# Fitting a minibinder to the mixed surface of MPL1_11288

Burying a hydrophobic surface generally favors binding, whereas burying a polar group carries a cost unless a new partner replaces the water it loses. The site on UPF0225 protein MPL1_11288, from Pseudomonadota, presented both kinds of chemistry: aromatic rings, methionines and prolines lay among acids, amides and exposed backbone.

Target sequence, possibly one domain of the protein: MTDFACPCLSGRHYQHCCQPLHDGLPAQNAESLMRSRYCAFALGKTDYLLETLAPAMRQSDDREQLQQTIEQTQWLGLQVLESSFDGNDEATVEFVAWYQDTPLGQLHERSRFCKIEQRWYYLDGVMLKPIKPERNSLCFCGSGQKFKRCHGR

Starting minibinder, 76 residues: MKNLKFLKELIKKRKHLLFPFTVKQAMQFIIYRLEYLGNEDNKEDLEELKKMSLKEFKKFAKEENGVKFKDKDDNQ

Predicted complex (target, then binder):
Amino acid sequence: MTDFACPCLSGRHYQHCCQPLHDGLPAQNAESLMRSRYCAFALGKTDYLLETLAPAMRQSDDREQLQQTIEQTQWLGLQVLESSFDGNDEATVEFVAWYQDTPLGQLHERSRFCKIEQRWYYLDGVMLKPIKPERNSLCFCGSGQKFKRCHGR
Amino acid sequence: MKNLKFLKELIKKRKHLLFPFTVKQAMQFIIYRLEYLGNEDNKEDLEELKKMSLKEFKKFAKEENGVKFKDKDDNQ
């Protein structure tokens, strides 16, 4: 079932958004890589998450740890707030990834990415203060409903 | 013998989110989550957490909840 809205909430279908990257196509920029990694967490693509870690950041137990994150987290949506490229081989992407928790869970991160031999990799990031969605704004999940009538209920 | 009940429970319920994090990332994430919860019952735990060094937090999280972090961030 690749004919569904991409979990990364780009507005495109998976088969035309993150699937090509999951199938081996290099990401064109850091934002595309970040969206594809979010989508990989949502769809259980553990190998992709391992392969897109910068080599210097890999550890022997990464597979087991990522699988536990995948298995125990329900991702609810993604908002990309800002992207920055230094014109060379480094970039940042600031995003909020929403997850099921009580109260509502949010991961607000500014992530660093590097380009090595024409491929983008995730390095690390810094955690940022949670944002507060506006009650009358559209929900982060892409449902088209106001936040107060969707995940803000 | 500090209670730290809310801190222990918060880490326990979210350790699956912490696995891809460095110690520094995980600590900041937990601080922000406690602040977001903002209730009187967890104020002492938040204050105690903010006093911890990264080394102390790593030890606490591992001993209390079995959390393992990426270790290269602090050793590079």
């Amino acid at each position: 079932m690749t004919d569904f809205a991409c979990p990364c909430l780009s507005g495109r279908h998976y088969q035309h958004c993150c699937q090509p990257l999951h199938d081996g196509l290099p990401a064109q920029n850091a934002e595309s890589l970040m969206r594809s990694r979010y989508c990989a967490f949502a769809l259980g693509k553990t190998d992709y998450l391992l392969e897109t870690l910068a080599p210097a950041m890999r550890q022997s137990d990464d597979r087991e740890q990522l699988q536990q994150t995948i298995e125990q987290t329900q991702w609810l949506g993604l908002q990309v707030l800002e992207s920055s490229f230094d014109g060379n081989d480094e970039a940042t992407v600031e995003f909020v990834a929403w997850y099921q928790d009580t109260p509502l869970g949010q991961l607000h991160e500014r992530s660093r990415f590097c380009k090595i031999e024409q491929r983008w990799y995730y390095l690390d990031g810094v955690m940022l203060k949670p944002i507060k969605p506006e009650r009358n704004s559209l929900c982060f999940c892409g449902s088209g409903q106001k936040f107060k009538r969707c995940h803000g209920r | 013998m500090k209670n730290l009940k809310f801190l222990k429970e918060l880490i326990k319920k979210r350790k699956h989110l912490l696995f891809p994090f460095t110690v520094k990332q995980a600590m900041q994430f937990i601080i922000y989550r406690l602040e977001y919860l903002g209730n009187e019952d967890n104020k002492e735990d938040l204050e105690e957490l903010k006093k911890m060094s990264l080394k102390e937090f790593k030890k606490f999280a591992k001993e209390e909840n079995g959390v393992k972090f990426k270790d290269k961030d602090d050793n590079q």

All structures and changes in binding described here were computed, not measured. A script chose the substitutions, always in the binder, and each mutant was made from the running best and compared with it.

## The target's helical flank and neighboring strands

The first mutant combined H16L, Y36V and K70T. Binder H16 had hydrogen-bonded to target T69 and Q72, Y36 had rested on target P103 and P130, and K70 had engaged target D62 and the M57 backbone. Predicted affinity was severely compromised. No reliable bound arrangement emerged, and the damage could not be assigned to any one substitution.

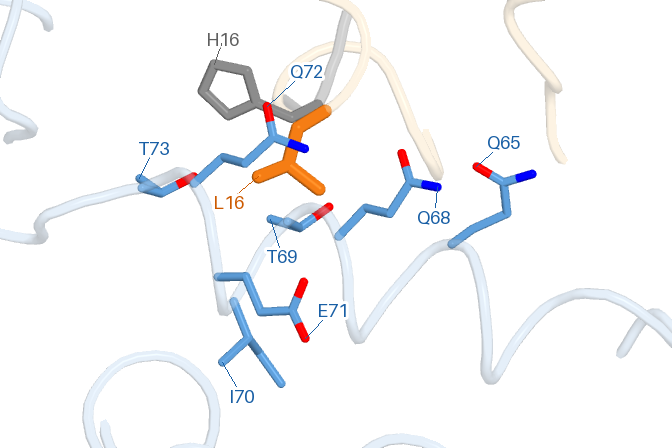
H16L is overlaid on the earlier design's pose near target T69, Q72 and T73, with the old side chain gray, the new one orange and target residues blue. Only one of the repeated predictions is pictured each time, with dashes for its possible hydrogen bonds; some don't hold up in repeat predictions, and the text doesn't count them.

R14H replaced an arginine in binder helix 1 that formed a salt bridge with target D101. Under this substitution, modelled affinity held about steady, and the starting design was retained. The histidine hydrogen-bonded to target Y99 and D101 while binder K13 took up the salt bridge, which probably offset the loss.

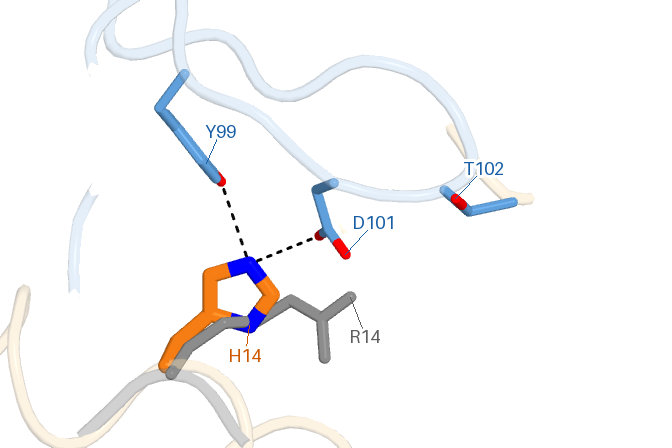
R14H is shown beside target Y99, D101 and T102.

F21L, F29E and Y32G each replaced an aromatic ring. Binder F21 had touched target L107 and M127, F29 had met target Y99 and L107, and Y32 had lain along target M127 to P130. The thing to know about this mutant is that it greatly weakened the predicted interaction. The binder could not be placed with confidence, plausibly because hydrophobic cover had been removed and a charge put beside a leucine.

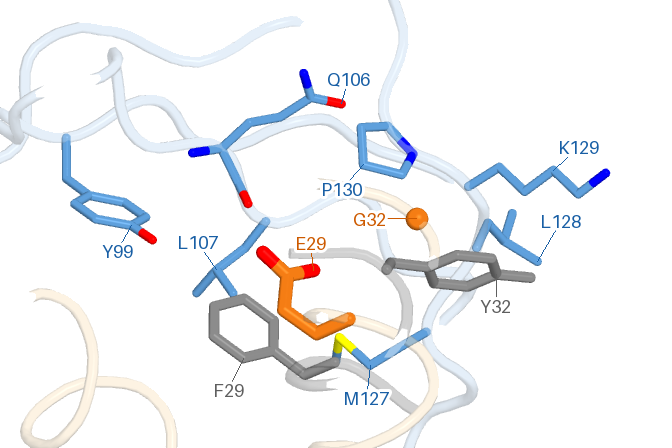
F29E and Y32G are shown with target Y99, L107 and M127 to P130.

F21L was then made alone, in the binder loop facing target L107 and M127. When it was introduced, the modelled complex was far weaker. The leucine found no lasting contact and the binder shifted, bringing its L18 onto target L107 and rearranging the contacts of its H16. The ring apparently supplied a reach or shape that leucine could not, although both are hydrophobic.

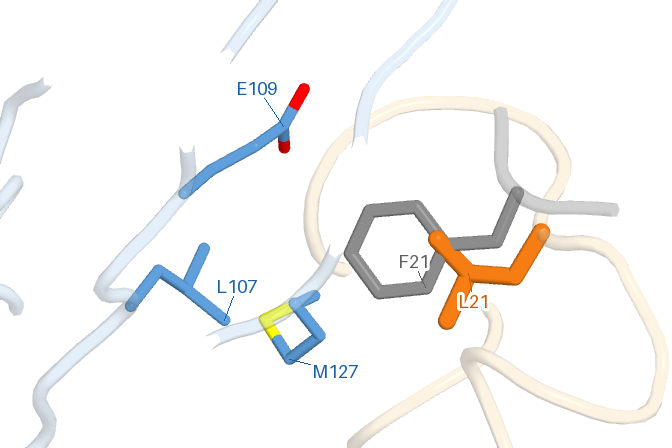
F21L is shown near target L107, E109 and M127.

R33P came with F69V and D71P. Binder R33, in helix 2, had paired with target D101 and hydrogen-bonded to the P103 and L104 backbone, while the other two residues only grazed target Q59. For predicted binding, the combination was highly detrimental. No dependable complex was obtained. Proline cannot make arginine's bonds and tends to break helices, so R33P was a reasonable suspect, though it was never isolated.

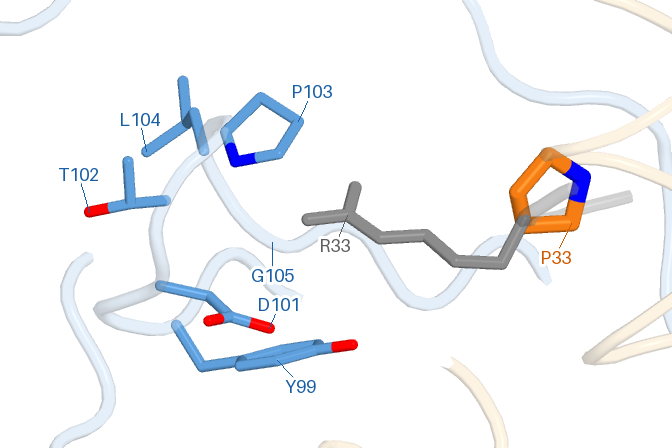
R33P is shown against the target segment from D101 to G105.

## Around target Q65 and P130

F19N, still on the starting design, replaced a helix 1 ring lying against target Q65 and Q68. Predicted affinity improved, and this mutant became the running best. The asparagine hydrogen-bonded to target Q65, and binder K13 gained a salt bridge with target D101. An amide may have suited these glutamines in this setting, though adjustments elsewhere could also have contributed.

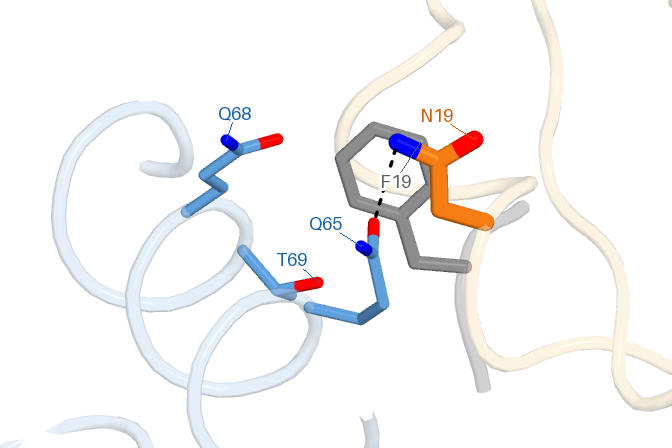
F19N is shown with target Q65, Q68 and T69.

Y36W enlarged the helix 2 ring that touched target P103 and P130. Under this substitution, computed affinity went up, and it was carried forward alongside F19N. The tryptophan lay along target P130, I131 and K132, suggesting that its broader face covered this loop better.

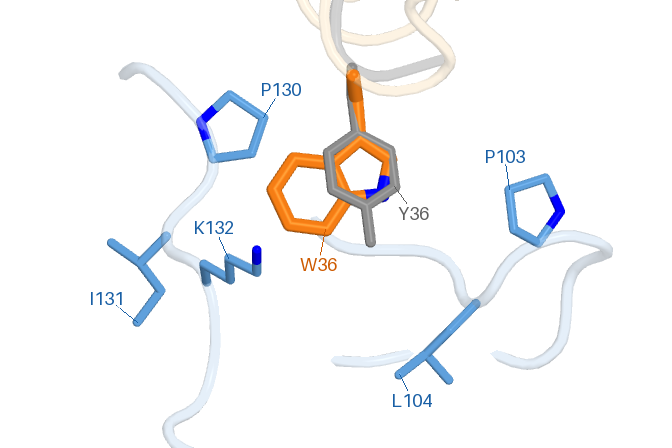
Y36W is shown near target P103 and P130 to K132.

The next mutant carried R14H, N19Y and D71L. Binder R14 had paired with target D101, N19 had hydrogen-bonded to target Q65 and Q68, and D71 had no persistent partner. Together the substitutions weakened the predicted interaction and were dropped. Binder H14 bonded to target Y99, L71 stayed out of contact, and Y19 touched target Q65 without hydrogen bonding. Binder H16 and K70 also lost bonds to the target backbone, so the cost may have been spread across several sites.

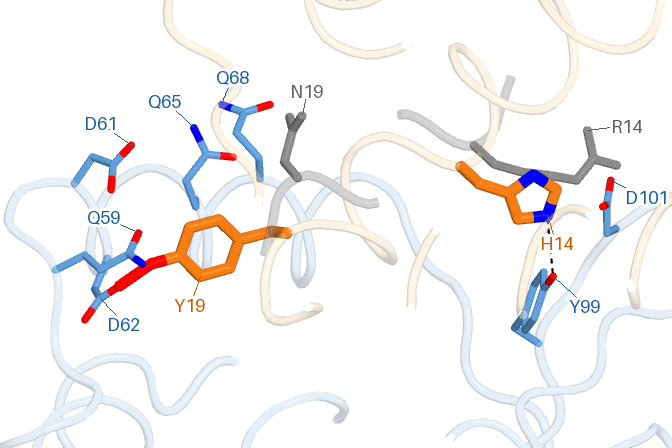
N19Y and R14H are shown with target Q65, Q68, Y99 and D101.

R14H appeared again with P20L and K70R. Binder R14 had paired with target D101, P20 had only brushed target Q65 and T69, and K70 had contacted target M57, Q59 and D62. When these were introduced, the modelled complex was tighter, and all three entered the running best.

Binder L20 now nestled against target F41, Q65, L66 and T69. Binder R70 preserved the bonds to target M57 and D62, and H14 bonded to target Y99 and D101. Filling a partly hydrophobic space with leucine was the most appealing explanation, but no mutant tested P20L alone.

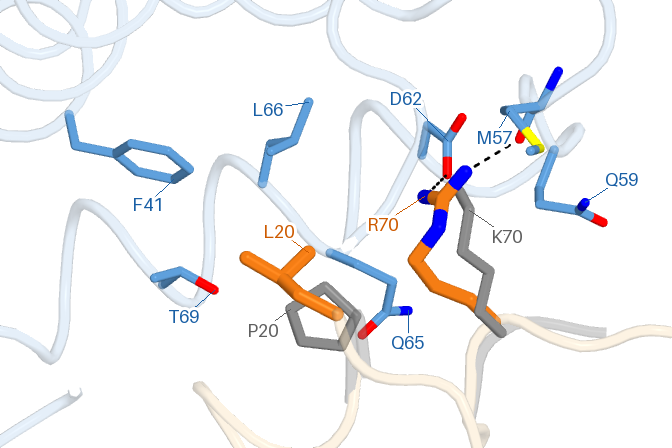
K70R and P20L are shown with target F41, M57, D62, L66 and T69.

## Along binder helix 1

H14F replaced the histidine that hydrogen-bonded to target Y99 and D101. For predicted binding, it was essentially neutral and was not kept. The phenylalanine still leaned on target Y99, suggesting that the histidine's hydrogen bonds brought little net benefit.

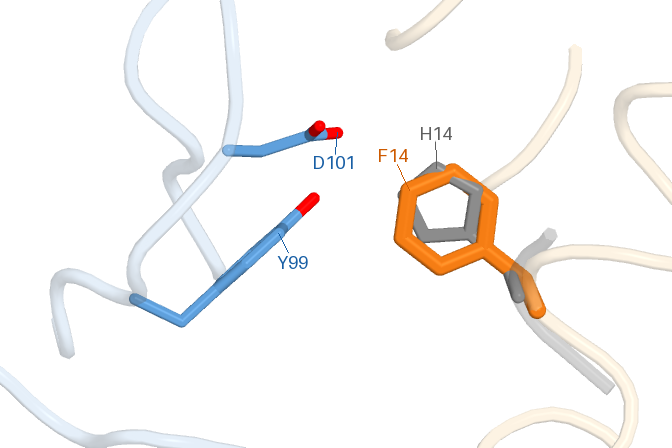
H14F is shown beside target Y99 and D101.

K13Y, L17M and K68L came together. Binder K13 had engaged target D101 and T102, L17 had sat against target W75 and Y99, and K68 had skimmed target D61, E64 and Q65. Predicted affinity was largely unaltered, so the running best stood. Binder Y13 touched target D101 and bonded to the Q100 backbone, M17 kept contact with target Y99, and L68 remained marginal. New contacts may have balanced those lost.

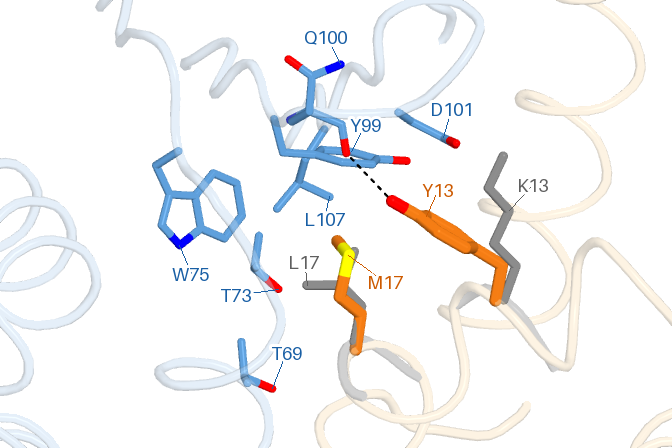
L17M and K13Y are shown with target W75, Y99, Q100 and D101.

Another mutant combined K2E, L17Y and N19G. Binder K2 had no stable contact, L17 had touched target W75 and Y99, and N19 had bonded to target Q65. Under these substitutions, expected affinity went down, and none was retained. Binder E2 stayed unengaged, Y17 met target T69 and W75 but no longer Y99, and G19 scarcely reached target Q65. A poorly fitting ring or glycine's tendency to loosen helices could have been responsible.

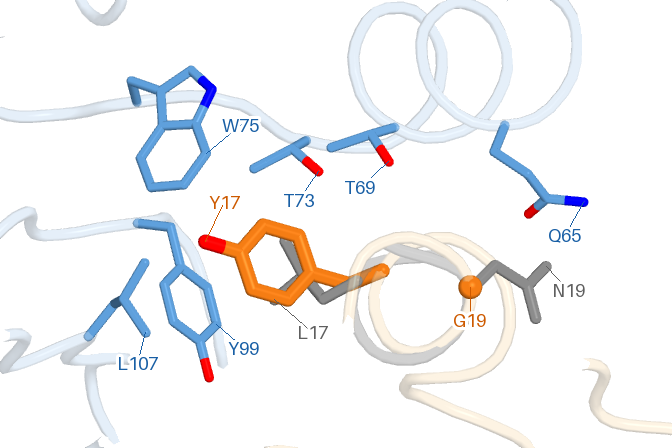
L17Y and N19G are shown near target Q65, T69, W75 and Y99.

L10Y and I11L changed residues with no regular target contact, while N19F in the same mutant removed the amide bonded to target Q65. The thing to know here is that the predicted interaction was left much as it was, as was the running best. Of the three new residues only F19 met the target, at Q65 and Q68. Asparagine's earlier advantage therefore seemed to depend on context, perhaps on the neighbor at binder position 20 or on the accompanying substitutions.

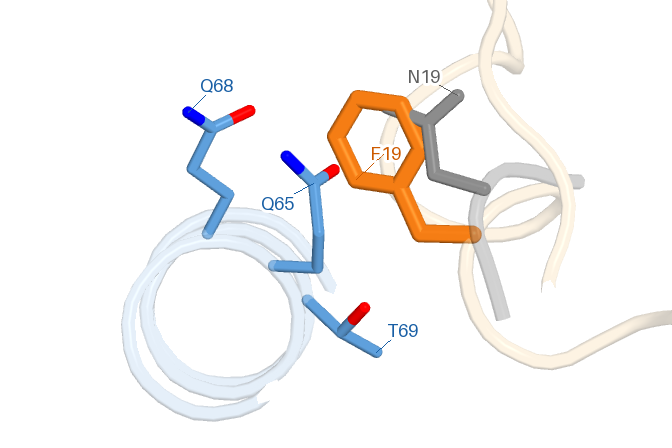
N19F is shown with target Q65, Q68 and T69.

N19H, L20H and L37P replaced, respectively, the amide at target Q65, the leucine reaching target F41 and L66, and a helix 2 leucine on target P103. With these introduced, the computed complex was weaker, and the mutant was set aside. Binder H19 made no hydrogen bond, H20 bonded to target T69 but lost target F41, and P37 had no lasting contact. Reduced hydrophobic packing was a plausible cause, as was proline in a helix.

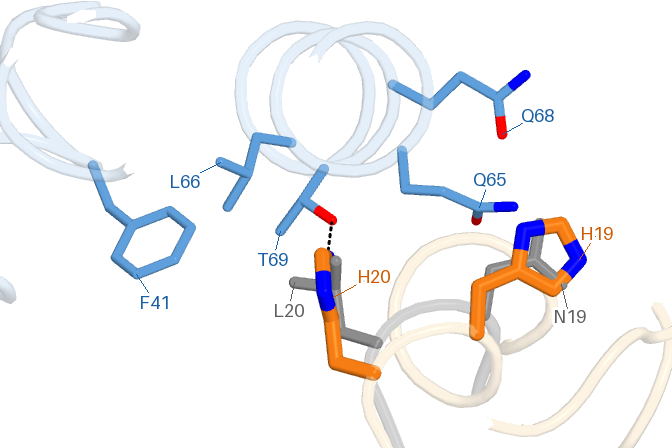
L20H and N19H are shown with target F41, Q65, L66 and T69.

## The binder's outer positions and contact helices

S53T altered a binder loop residue that made no sustained contact with the target. For modelled binding, it was about neutral and was not adopted. The threonine likewise found no partner, which probably explained the indifference.

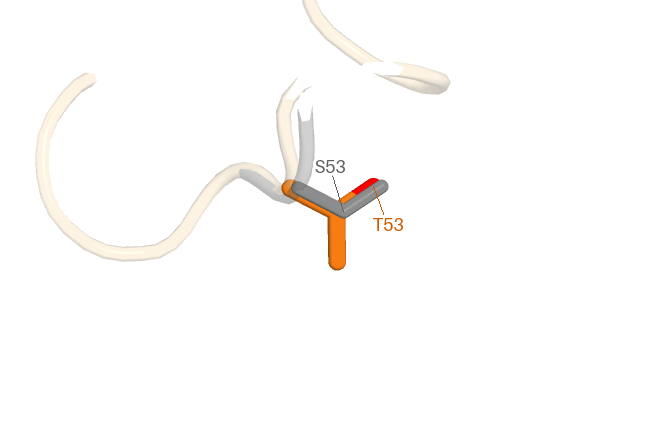
S53T is shown with no target residue close enough to draw.

Q25I, R33Y and W36E all fell in helix 2. Binder Q25 had touched target M127 and bonded to the G125 backbone, R33 had held target D101, P103 and L104, and W36 had covered target P130 to K132. Predicted affinity was heavily compromised, and the running best stayed.

Binder I25 kept only target M127, Y33 bonded to target D101 and touched P103, and E36 reached only target P130. Losing the backbone bonds, the salt bridge and the broad ring together probably explained the drop, though their shares could not be separated.

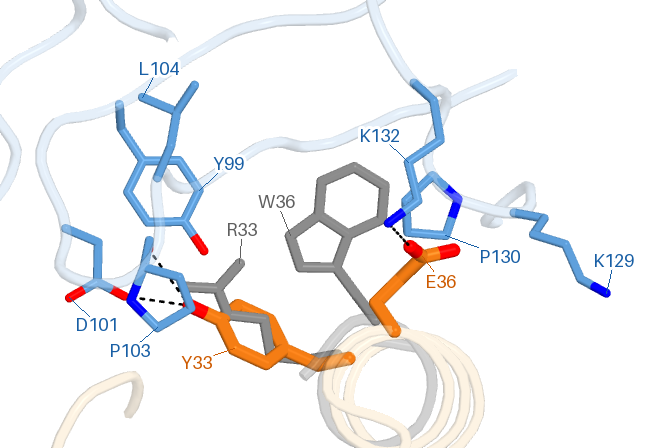
R33Y and W36E are shown with target D101, P103, L104, P130 and K132.

H16P replaced a helix 1 histidine that touched and hydrogen-bonded to target T69, Q72 and T73. Under this substitution, computed affinity held roughly steady, and the histidine was retained. Proline preserved the backbone hydrogen bond with target T69 and still touched Q72, suggesting that the histidine side chain mattered less than its contacts implied.

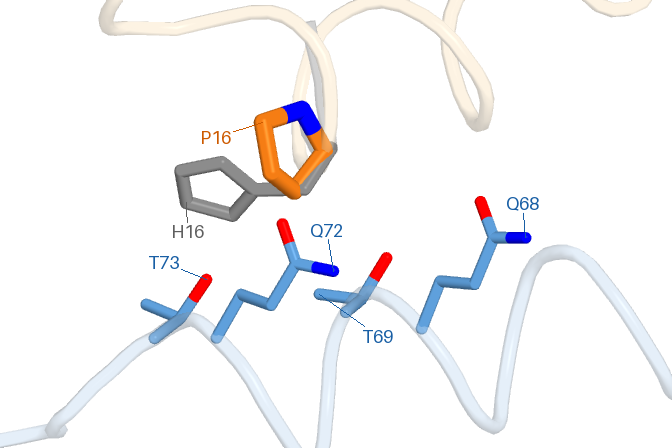
H16P is shown beside target T69, Q72 and T73.

N65E put a negative charge in binder helix 4, where the asparagine had no consistent target contact. It left the predicted interaction about the same and was not carried forward. The glutamate also stayed unengaged, presumably too far from a partner to matter.

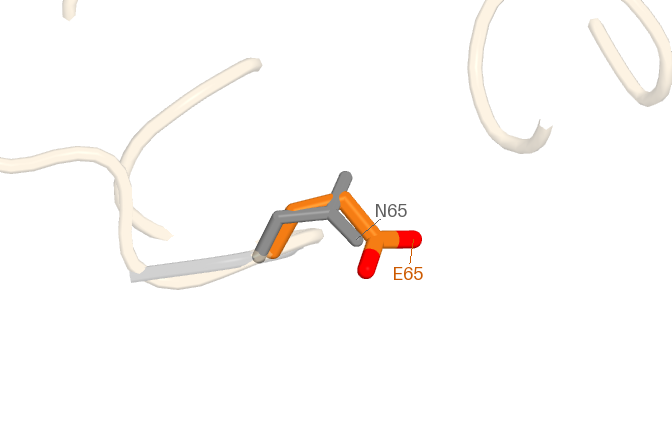
N65E is shown without target residues, as none lay near enough.

## The whole interface

The overall best carried R14H, F19N, P20L, Y36W and K70R. It was predicted to bind far better than the starting design, and its interface was modelled with confidence.

Final sequence: MKNLKFLKELIKKHKHLLNLFTVKQAMQFIIYRLEWLGNEDNKEDLEELKKMSLKEFKKFAKEENGVKFRDKDDNQ

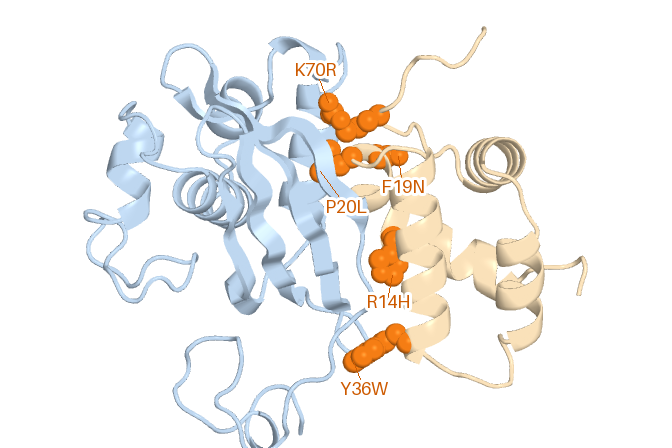
The final complex is shown with the target pale blue, the binder pale orange and the side chains that differ from the start as orange spheres.

The predictions favored aromatic cover over the target's strands and adjoining loop. The clearest evidence was for phenylalanine at binder position 21, near target M127, and tryptophan at 36, along target P130 to K132. Support for binder F29 and Y32 came only from combined substitutions. The same held for a leucine at 20 reaching target F41 and L66, and for binder Q25 and R33, which bonded to the target backbone, with the arginine also pairing with target D101.

Binder position 19 favored asparagine against target Q65 in one setting but accepted phenylalanine in another. Binder positions 14, 16, 53 and 65 tolerated the single substitutions tried. The predictions argued against shrinking binder F21 to leucine, and against combinations that stripped helix 2 of its rings or backbone-binding side chains, or placed proline or glutamate on its contact face.